The starting design is a 90-residue helical minibinder that rests its third and fourth helices against a carrier domain-containing protein from Bacteroidota. Every structure and binding effect described here comes from computation, and none has been measured.

Target sequence: MEDTVHVLKSFIQENILAEKTELDADTPLQDLGVDSFSLVEIVLFIERRYGQLIPDHLMVPDTFRTVRKLATIVDSLKEA

Starting binder sequence: SKKKKRREVKERVEELKRRLEEIAARASAEDLAELLDEVEEVLEELEMSEEVLRRIRIAKRMARTFEIDQNKALLVVVARAIEAMEKKLQ

Backbone model:
Amino acid sequence: MEDTVHVLKSFIQENILAEKTELDADTPLQDLGVDSFSLVEIVLFIERRYGQLIPDHLMVPDTFRTVRKLATIVDSLKEA
Amino acid sequence: SKKKKRREVKERVEELKRRLEEIAARASAEDLAELLDEVEEVLEELEMSEEVLRRIRIAKRMARTFEIDQNKALLVVVARAIEAMEKKLQ
């Protein structure tokens, strides 16, 4: 079974981070150099992969703090 | 006419470029949000691809909820949208 944490980690590691940066689900993404340009790409991926629009009240910095936080929010939208 | 409308859009694109440079020099959250609104309008008028439009729409949502110092890289999103407009107009 593939979960949302694994999917998001793979996308970010392969498409956002330079080369072989190791990405842990609990590392603050800001510490890895993920900026607002990268966040636009991450949100777009979520919309395409999961068919989910992140509601405006969740389009805030805390949502994107870590992969685990983001995956938790994405999972909550699937159950809506 | 279509020729007059195209010339007017081209002039709007040049103004967007100038405003992008000004915002890059002096970050203002309100000016960035206004620029993104106008970028979206031009993209719609040019009937640009949904992929370009979706990125701008996401950037607009972030411009309203993140602090300006967290949004400086959105200027790259704007710059790429303007480059796409210029290519469309050639």
């Amino acid at each position: 079974m593939e979960d949302t944490v694994h999917v998001l980690k793979s996308f970010i590691q392969e498409n956002i981070l330079a080369e072989k940066t190791e990405l842990d689900a609990d590392t603050p993404l800001q510490d890895l150099g993920v900026d607002s340009f990268s966040l636009v790409e991450i949100v777009l991926f979520i919309e395409r992969r999961y068919g989910q629009l992140i509601p405006d009240h969740l389009m805030v910095p805390d949502t994107f703090r870590t992969v685990r936080k983001l995956a938790t929010i994405v999972d909550s939208l699937k159950e809506a | 006419s279509k020729k007059k409308k195209r010339r007017e859009v081209k002039e709007r694109v040049e103004e967007l470029k100038r405003r992008l440079e000004e915002i890059a020099a002096r970050a203002s959250a309100e000016d960035l949000a206004e620029l993104l609104d106008e970028v979206e309008e031009v993209l719609e008028e040019l009937e640009m691809s949904e992929e370009v439009l979706r990125r701008i729409r996401i950037a607009k949502r972030m411009a309203r909820t993140f602090e300006i110092d967290q949004n400086k890289a959105l200027l790259v999103v704007v710059a790429r949208a303007i480059e796409a407009m210029e290519k469309k107009l050639q």

On the binder's helix 3, Ile58 and Met62 cover a largely nonpolar stretch of the target that includes Leu39, Val40, Val43 and Leu44. Beside them, binder Arg55 and Arg61 form salt bridges with target Glu41 and Asp56, respectively. Phe66, in the binder's next loop, lies against target Leu39, Val60, Pro61 and Phe64. Helix 4 makes backbone hydrogen bonds to target Ser36 and gathers Ala73, Val76, Val77 and Arg80 around target Phe37.

Each variant is compared with its parent, the best design up to that point. Mutations always refer to the binder.

## Variant 1: Met62

Would M62I disrupt binding to the target?

Result: No, predicted binding looks undisturbed. In the middle of helix 3, Met62 touches target Ser36, Leu39 and Val40. The shorter, branched isoleucine keeps Leu39 and Val40 and trades Ser36 for Met59. One hydrophobic side chain seems able to stand in for the other, and the parent stays.

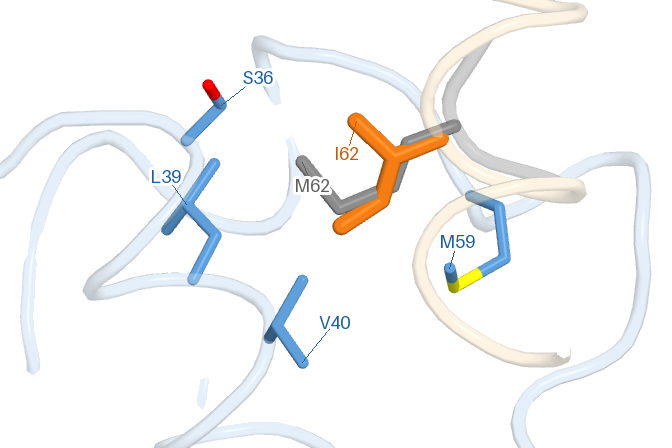
M62I is shown with the old side chain in gray, the new one in orange, and target Ser36, Leu39, Val40 and Met59 in blue. Dashes in these pictures mark polar contacts in a single prediction; the discussion ignores those that don't recur across predictions.

## Variant 2: Arg61, Met62 and Gln70

Does the variant with R61Y, M62L and Q70E retain less affinity for the target than the parent?

Result: Yes, it is predicted to retain far less. Binder Tyr61 lies against target Asp56 and Met59, but lacks the arginine's salt bridge to Asp56 and its hydrogen bond to the target's Ile54 backbone. Binder Leu62 reaches only target Leu39. On helix 4, Glu70 keeps the backbone hydrogen bond to target Ser36, while Ala73 loses its hold on that serine. Lost polar bonds and thinner packing could both contribute. The variant is dropped.

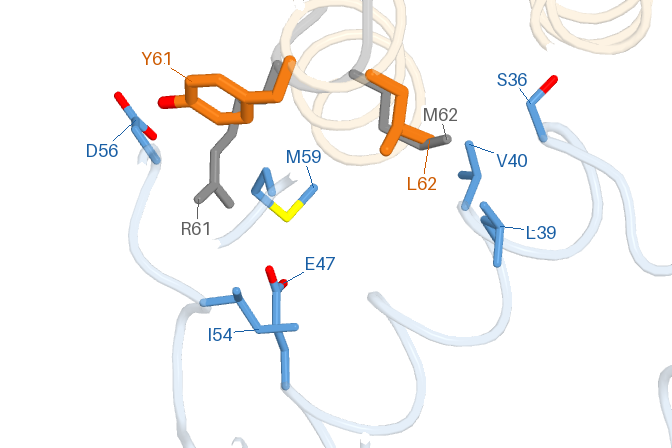
R61Y and M62L are shown with target residues including Leu39, Ile54, Asp56 and Met59.

## Variant 3: Arg61, Phe66 and Val77

How do R61E, F66L and V77I rate as a joint modification to binding?

Result: Very harmful, according to the prediction. Binder Glu61 puts a negative charge beside target Asp56, replacing attraction with likely repulsion, and loses the bond to the target's Ile54 backbone. In the binder's loop, Leu66 still meets target Val60 and Pro61, but not Leu39 or Phe64, which the larger ring reached. Ile77 on helix 4 keeps target Phe37 and adds Val40. The charge reversal and the smaller loop residue are plausible causes, though neither is tested alone. The parent is kept.

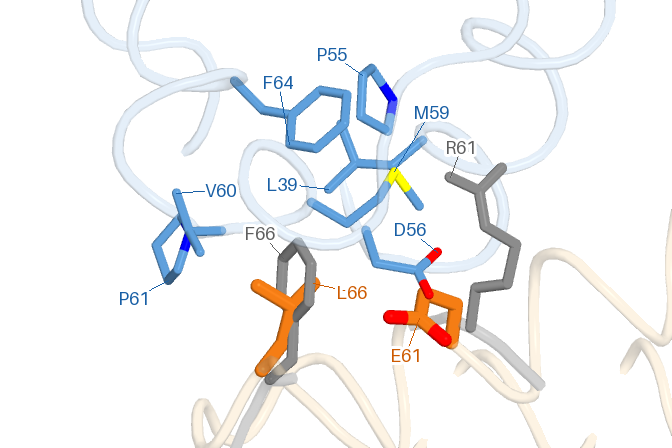
F66L and R61E are shown with target residues including Leu39, Asp56, Val60, Pro61 and Phe64.

## Variant 4: Arg55, Met62 and Arg80

Does the variant with R55H, M62F and R80M bind the target less well than the parent?

Result: Yes, it is modelled to bind far less well. Binder His55 makes a hydrogen bond to target Glu41 in place of the salt bridge, and keeps Leu44 but loses Val40. Binder Phe62 spreads across target Leu39, Val40, Val43, Met59 and Phe64. Met80 on helix 4 touches target Phe37, as the arginine did. Removing two positive charges may be costly against this acidic target, but the effects cannot be separated here. The variant is set aside.

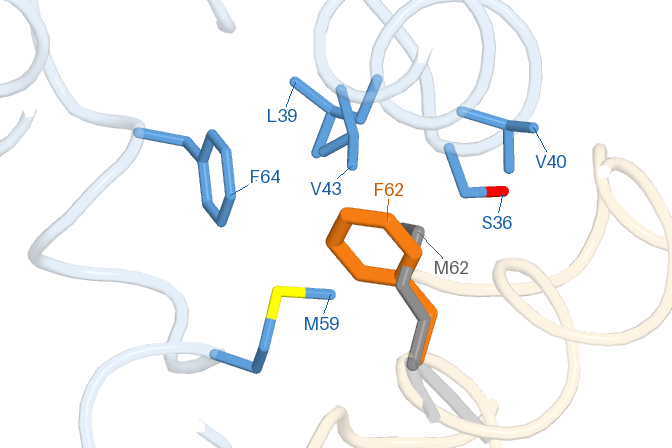
M62F is shown with target Ser36, Leu39, Val40, Val43, Met59 and Phe64.

## Variant 5: Glu51

Does E51Q sacrifice binding strength?

Result: No, predicted strength is preserved. Glu51 on helix 3 only grazes target Arg48, and the neutral glutamine does the same. The charge appears to add little in this pose, and the parent stays.

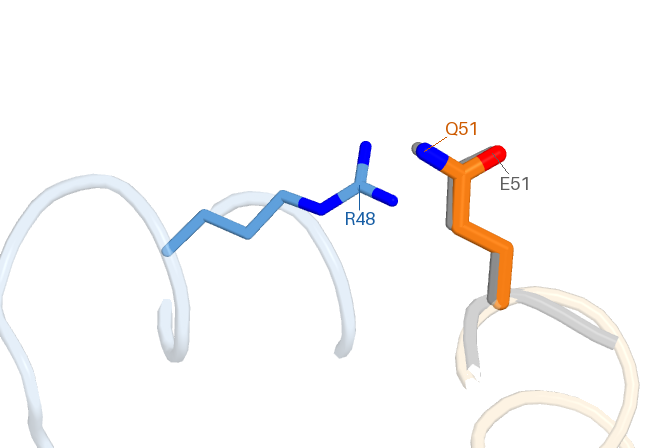
E51Q is shown with target Arg48.

## Variant 6: Glu8

Would E8G disrupt binding to the target?

Result: No, computed binding is about the same. Position 8 lies in a loop near the binder's N-terminus, where neither glutamate nor glycine makes lasting contact with the target. The mutation is not carried forward.

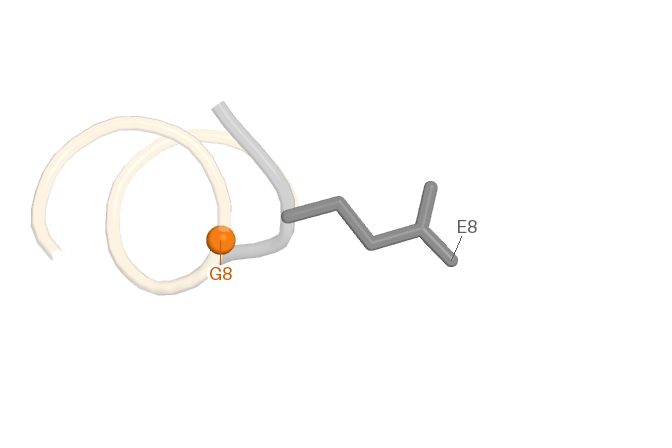
E8G is shown, with no target residue near enough to draw.

## Variant 7: Met62

Does the M62F variant retain less affinity for the target than the parent?

Result: No, it is expected to retain about the same. Binder Phe62 again gives up target Ser36, keeps Leu39 and Val40, and adds Val43, Met59 and Phe64. Binder Thr65 also settles against target Met59. The site has room for a ring, yet the wider contact brings no clear gain, so the parent stays. This suggests that the loss in variant 4 comes from R55H, R80M or the combination, rather than from M62F by itself.

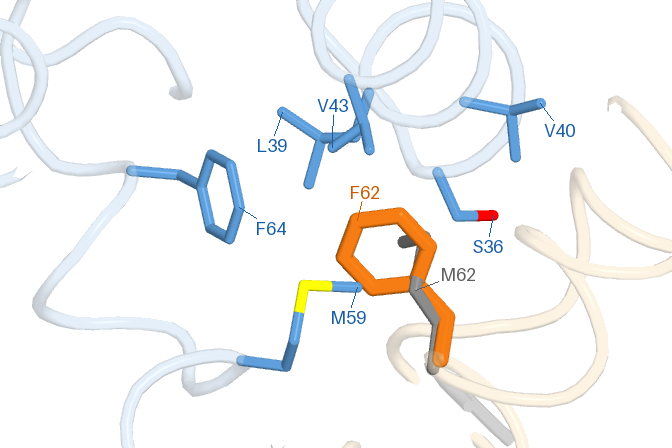
M62F as a single mutation is shown with target Ser36, Leu39, Val40, Val43, Met59 and Phe64.

## Variant 8: Glu51, Met62 and Arg80

How do E51K, M62A and R80M rate together as a modification to binding?

Result: Most likely very harmful, with predicted binding far below the parent's. The complex cannot be modelled with confidence, so there are no new contacts to read. In principle, binder Ala62 is too small to cover target Leu39 and Val40 as methionine does, and Lys51 could repel target Arg48. R80M, next to target Phe37, also appears in variant 4, but is never tried alone. The cause remains uncertain, and the variant is dropped.

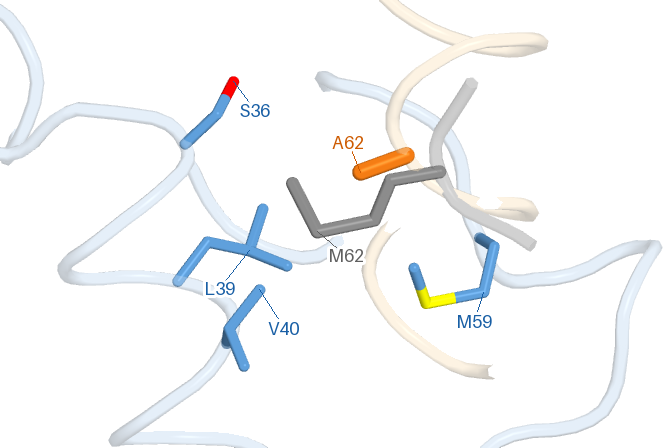
M62A is shown with target Ser36, Leu39, Val40 and Met59.

## Variant 9: Thr65, Val77 and Ile82

Does the variant with T65S, V77T and I82V bind the target less well than the parent?

Result: No, it is predicted to bind about as well. At the end of helix 3, Ser65 preserves threonine's hydrogen bond to the target's Met59 backbone, as a hydroxyl side chain readily can. On helix 4, the more polar Thr77 only brushes target Phe37 and Val40, whereas valine sat firmly against Phe37. Binder position 82 has no consistent contact with the target before or after. The set is tolerated but not adopted.

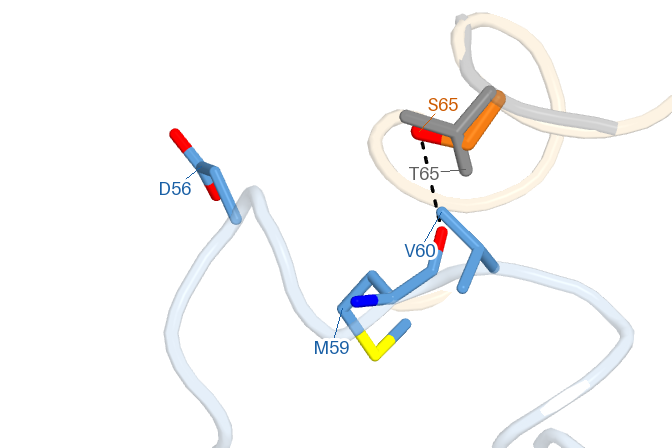
T65S is shown with target Asp56, Met59 and Val60.

## Variant 10: Asn71

Does N71A sacrifice binding strength?

Result: No, predicted strength improves. Position 71 on helix 4 makes only glancing contact with target Ser36, whether it holds asparagine or alanine. The differences appear elsewhere: binder Met62 shifts from target Ser36 to Met59, Thr65 gains target Val60, and Val77 gains target Val40. Alanine favors a helix more than asparagine does, so it may steady helix 4 and let nearby side chains seat better. This variant becomes the parent.

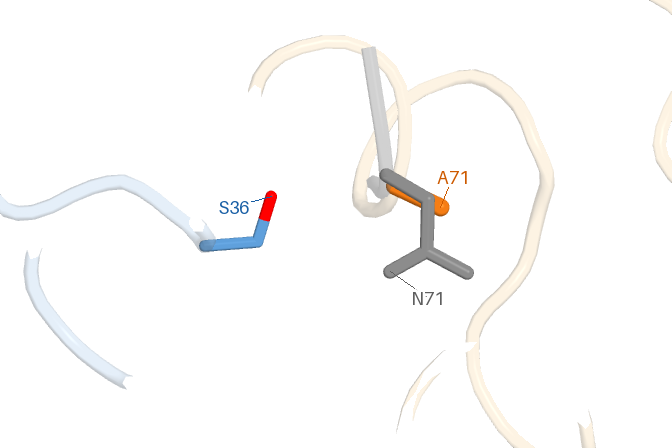
N71A is shown with target Ser36.

## Variant 11: Glu38, Arg54 and Ala73

Would E38D, R54A and A73G together disrupt binding to the target?

Result: No, they enhance predicted binding. In the parent, binder Ala73 lies against target Asp35, Ser36 and Phe37. Gly73 gives up that packing and makes a backbone hydrogen bond to Ser36, perhaps because losing the methyl group allows a closer approach. Ala54 on helix 3 keeps only a trace of the arginine's contact with target Leu44, and position 38 on helix 2 remains clear of the target.

Meanwhile, binder Arg61 gains a salt bridge with target Glu47, and Met62 reaches target Val43. No single mutation can be credited, and all three pass into the new parent.

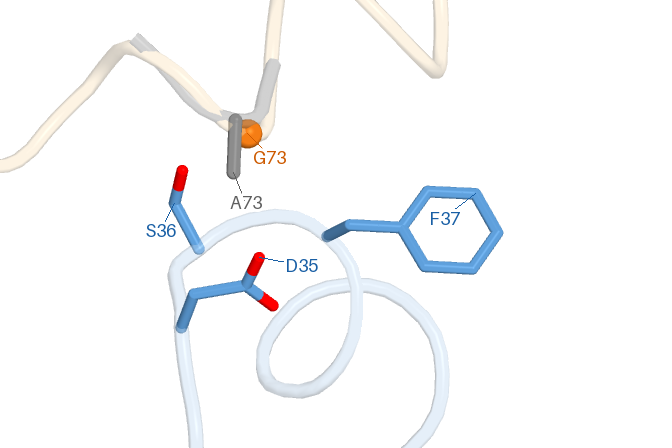
A73G is shown with target Asp35, Ser36 and Phe37.

## Variant 12: Lys5, Val9, Met62 and Thr65

Does the variant with K5N, V9P, M62I and T65G retain less affinity for the target than the parent?

Result: No, it is predicted to hold more. Binder Ile62 keeps target Leu39, Val40 and Met59 but loses Val43. Binder Gly65 gives up the hydrogen bond to the target's Met59 backbone and merely skims Met59, Val60 and Pro61. A backbone hydrogen bond to target Ser36 passes from binder Gln70 to Ala71. Positions 5 and 9, near the binder's N-terminus, make no stable target contact in either design.

These contacts do not explain the gain, and M62I alone was neutral in the starting design. Glycine might ease the turn out of helix 3, but that is conjecture. All four mutations are carried forward.

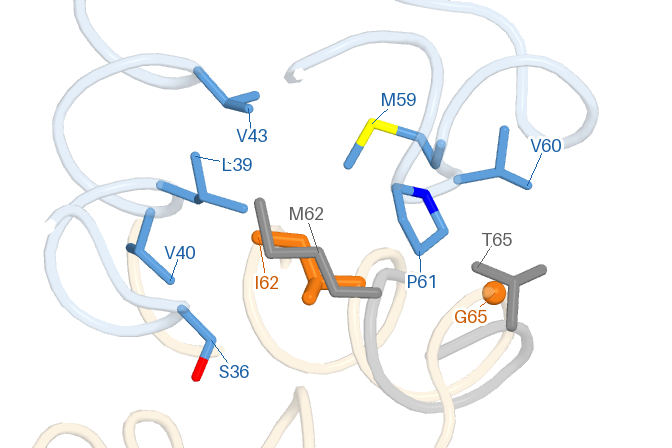
M62I and T65G are shown with target residues including Leu39, Val40, Met59, Val60 and Pro61.

## Variant 13: Val76

How does V76G rate as a modification to binding?

Result: Neutral, most likely, as predicted binding hardly changes. Val76 on helix 4 rests on target Phe37, which glycine scarcely reaches. Binder Val77 and Arg80 also flank that ring and may provide enough cover. The parent is kept.

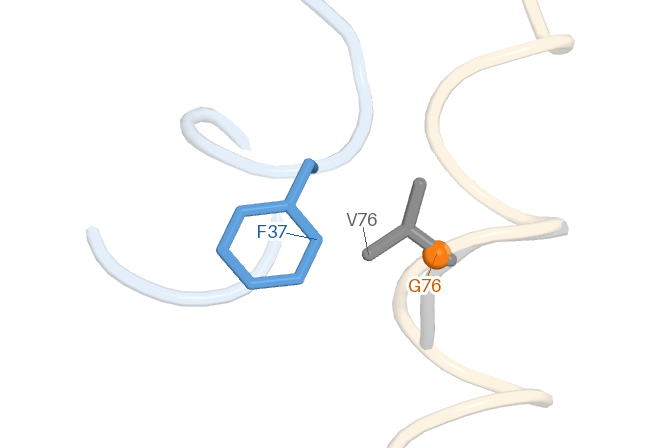
V76G is shown with target Phe37.

## Variant 14: Lys72

Does the K72R variant bind the target less well than the parent?

Result: No, it is modelled to bind about as well. Lysine and arginine bring the same charge to this spot on helix 4, and both have only marginal contact with target Ser36. Binder Gln70 regains its backbone hydrogen bond to Ser36 without evident benefit. The parent stays.

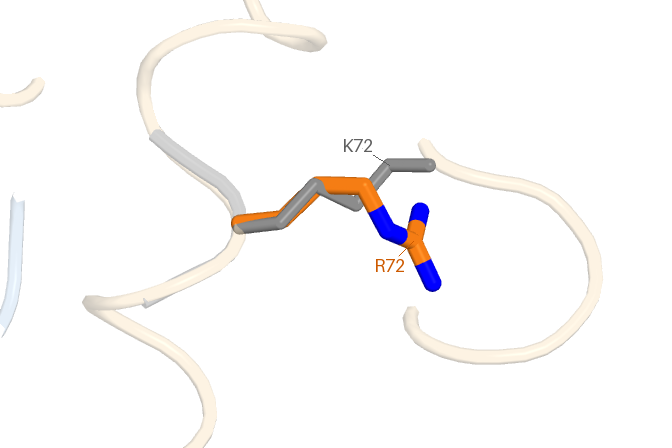
K72R is shown, with no target residue close enough to appear.

## Variant 15: Lys2

Does K2P sacrifice binding strength?

Result: No, computed strength is preserved. Neither lysine nor proline engages the target from the binder's N-terminal loop, which probably explains why the swap matters so little. It is not adopted.

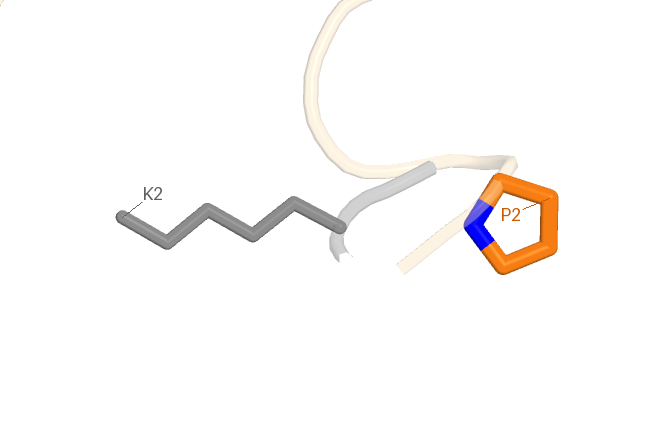
K2P is shown with the old binder laid onto the new pose and no target residue in range.

## Variant 16: Gln70

Would Q70E disrupt binding to the target?

Result: No, binding looks undisturbed in the prediction. Gln70, early in helix 4, rests against target Pro61, while glutamate only brushes Pro61 and Ser36. The position seems to tolerate a negative charge, and the parent is kept. This hints that R61Y and M62L matter more than Q70E in variant 2, although the parents differ.

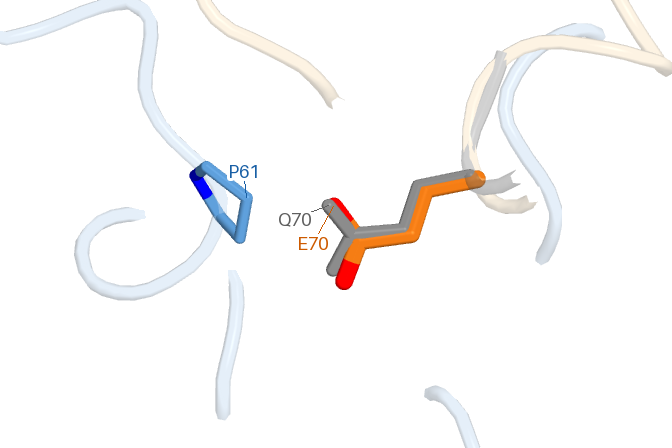
Q70E is shown with target Pro61.

## Variant 17: Phe66, Ala71, Val77 and Arg80

Does the variant with F66L, A71Q, V77M and R80W retain less affinity for the target than the parent?

Result: Yes, it is predicted to retain less. Binder Leu66 keeps only target Pro61, losing Leu39, Val60 and Phe64. On helix 4, Gln71 lacks alanine's backbone hydrogen bond to target Ser36, though Gln70 picks one up while leaving Pro61. Binder Met77 covers target Phe37 and Val40 as valine does, but Trp80 has no lasting contact where arginine met Phe37. Binder Arg55 also comes near the like charge of target Arg48.

As in variant 3, F66L shrinks a hydrophobic contact, making it a suspect, but the other mutations may share the cost. The variant is dropped.

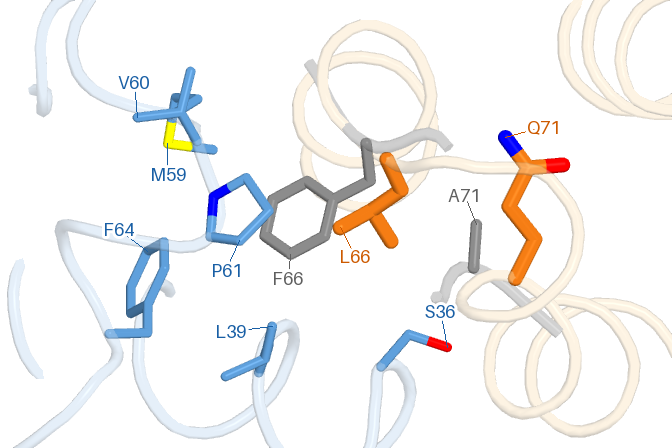
F66L and A71Q are shown with target residues including Ser36, Leu39, Val60, Pro61 and Phe64.

## The final design

The best design overall is variant 12, which carries K5N, V9P, E38D, R54A, M62I, T65G, N71A and A73G. It is predicted to bind far better than the starting design, and its interface is modelled with confidence.

Final binder sequence: SKKKNRREPKERVEELKRRLEEIAARASAEDLAELLDDVEEVLEELEMSEEVLARIRIAKRIARGFEIDQAKGLLVVVARAIEAMEKKLQ

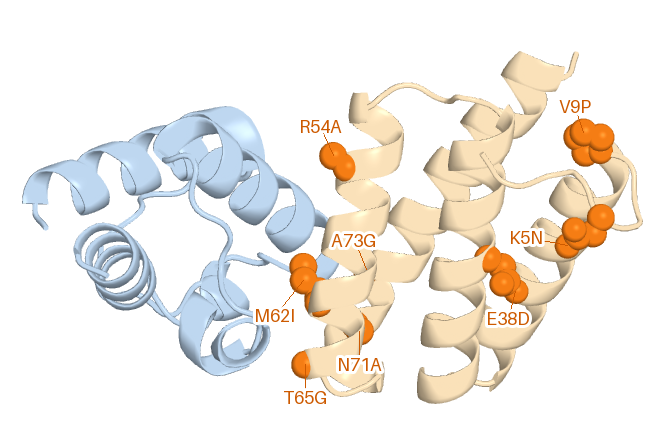
The final complex is shown with the target in pale blue, the binder in pale orange, and side chains that differ from the start as orange spheres.

## What this target wants from a binder

The predictions favor a hydrophobic center. Binder Ile58 covers target Val40, Val43 and Leu44, and position 62 covers Leu39, Val40 and Met59. Methionine, isoleucine and phenylalanine all serve at 62, whereas leucine and alanine appear only in combinations that fare poorly. Binder Phe66 spans target Leu39, Val60, Pro61 and Phe64, an area that leucine does not fill.

Around that center, the models favor charges that complement the target's. Binder Arg55 pairs with target Glu41, Arg61 with Glu47 and Asp56, and Arg64 with Asp56. Binder Glu51 pairs with target Arg48 in the final model, although its charge seems dispensable in the starting design.

Near target Ser36, the favored design has small residues, with Ala71 and Gly73 joining Leu74 in backbone hydrogen bonds. Of the mutations carried forward, only N71A improves predicted binding when tested alone. Binder Val76, Val77 and Arg80 surround target Phe37, with some latitude at 76 and 77. Substitutions at binder positions 2, 8, 70 and 72 make little difference.

The predictions argue against placing an acidic residue beside target Asp56, shrinking binder Phe66, cutting position 62 down to alanine, or replacing binder Arg55, Arg61 or Arg80. Each of these cautions is inferred from variants with several mutations, so the cost of any one change remains uncertain.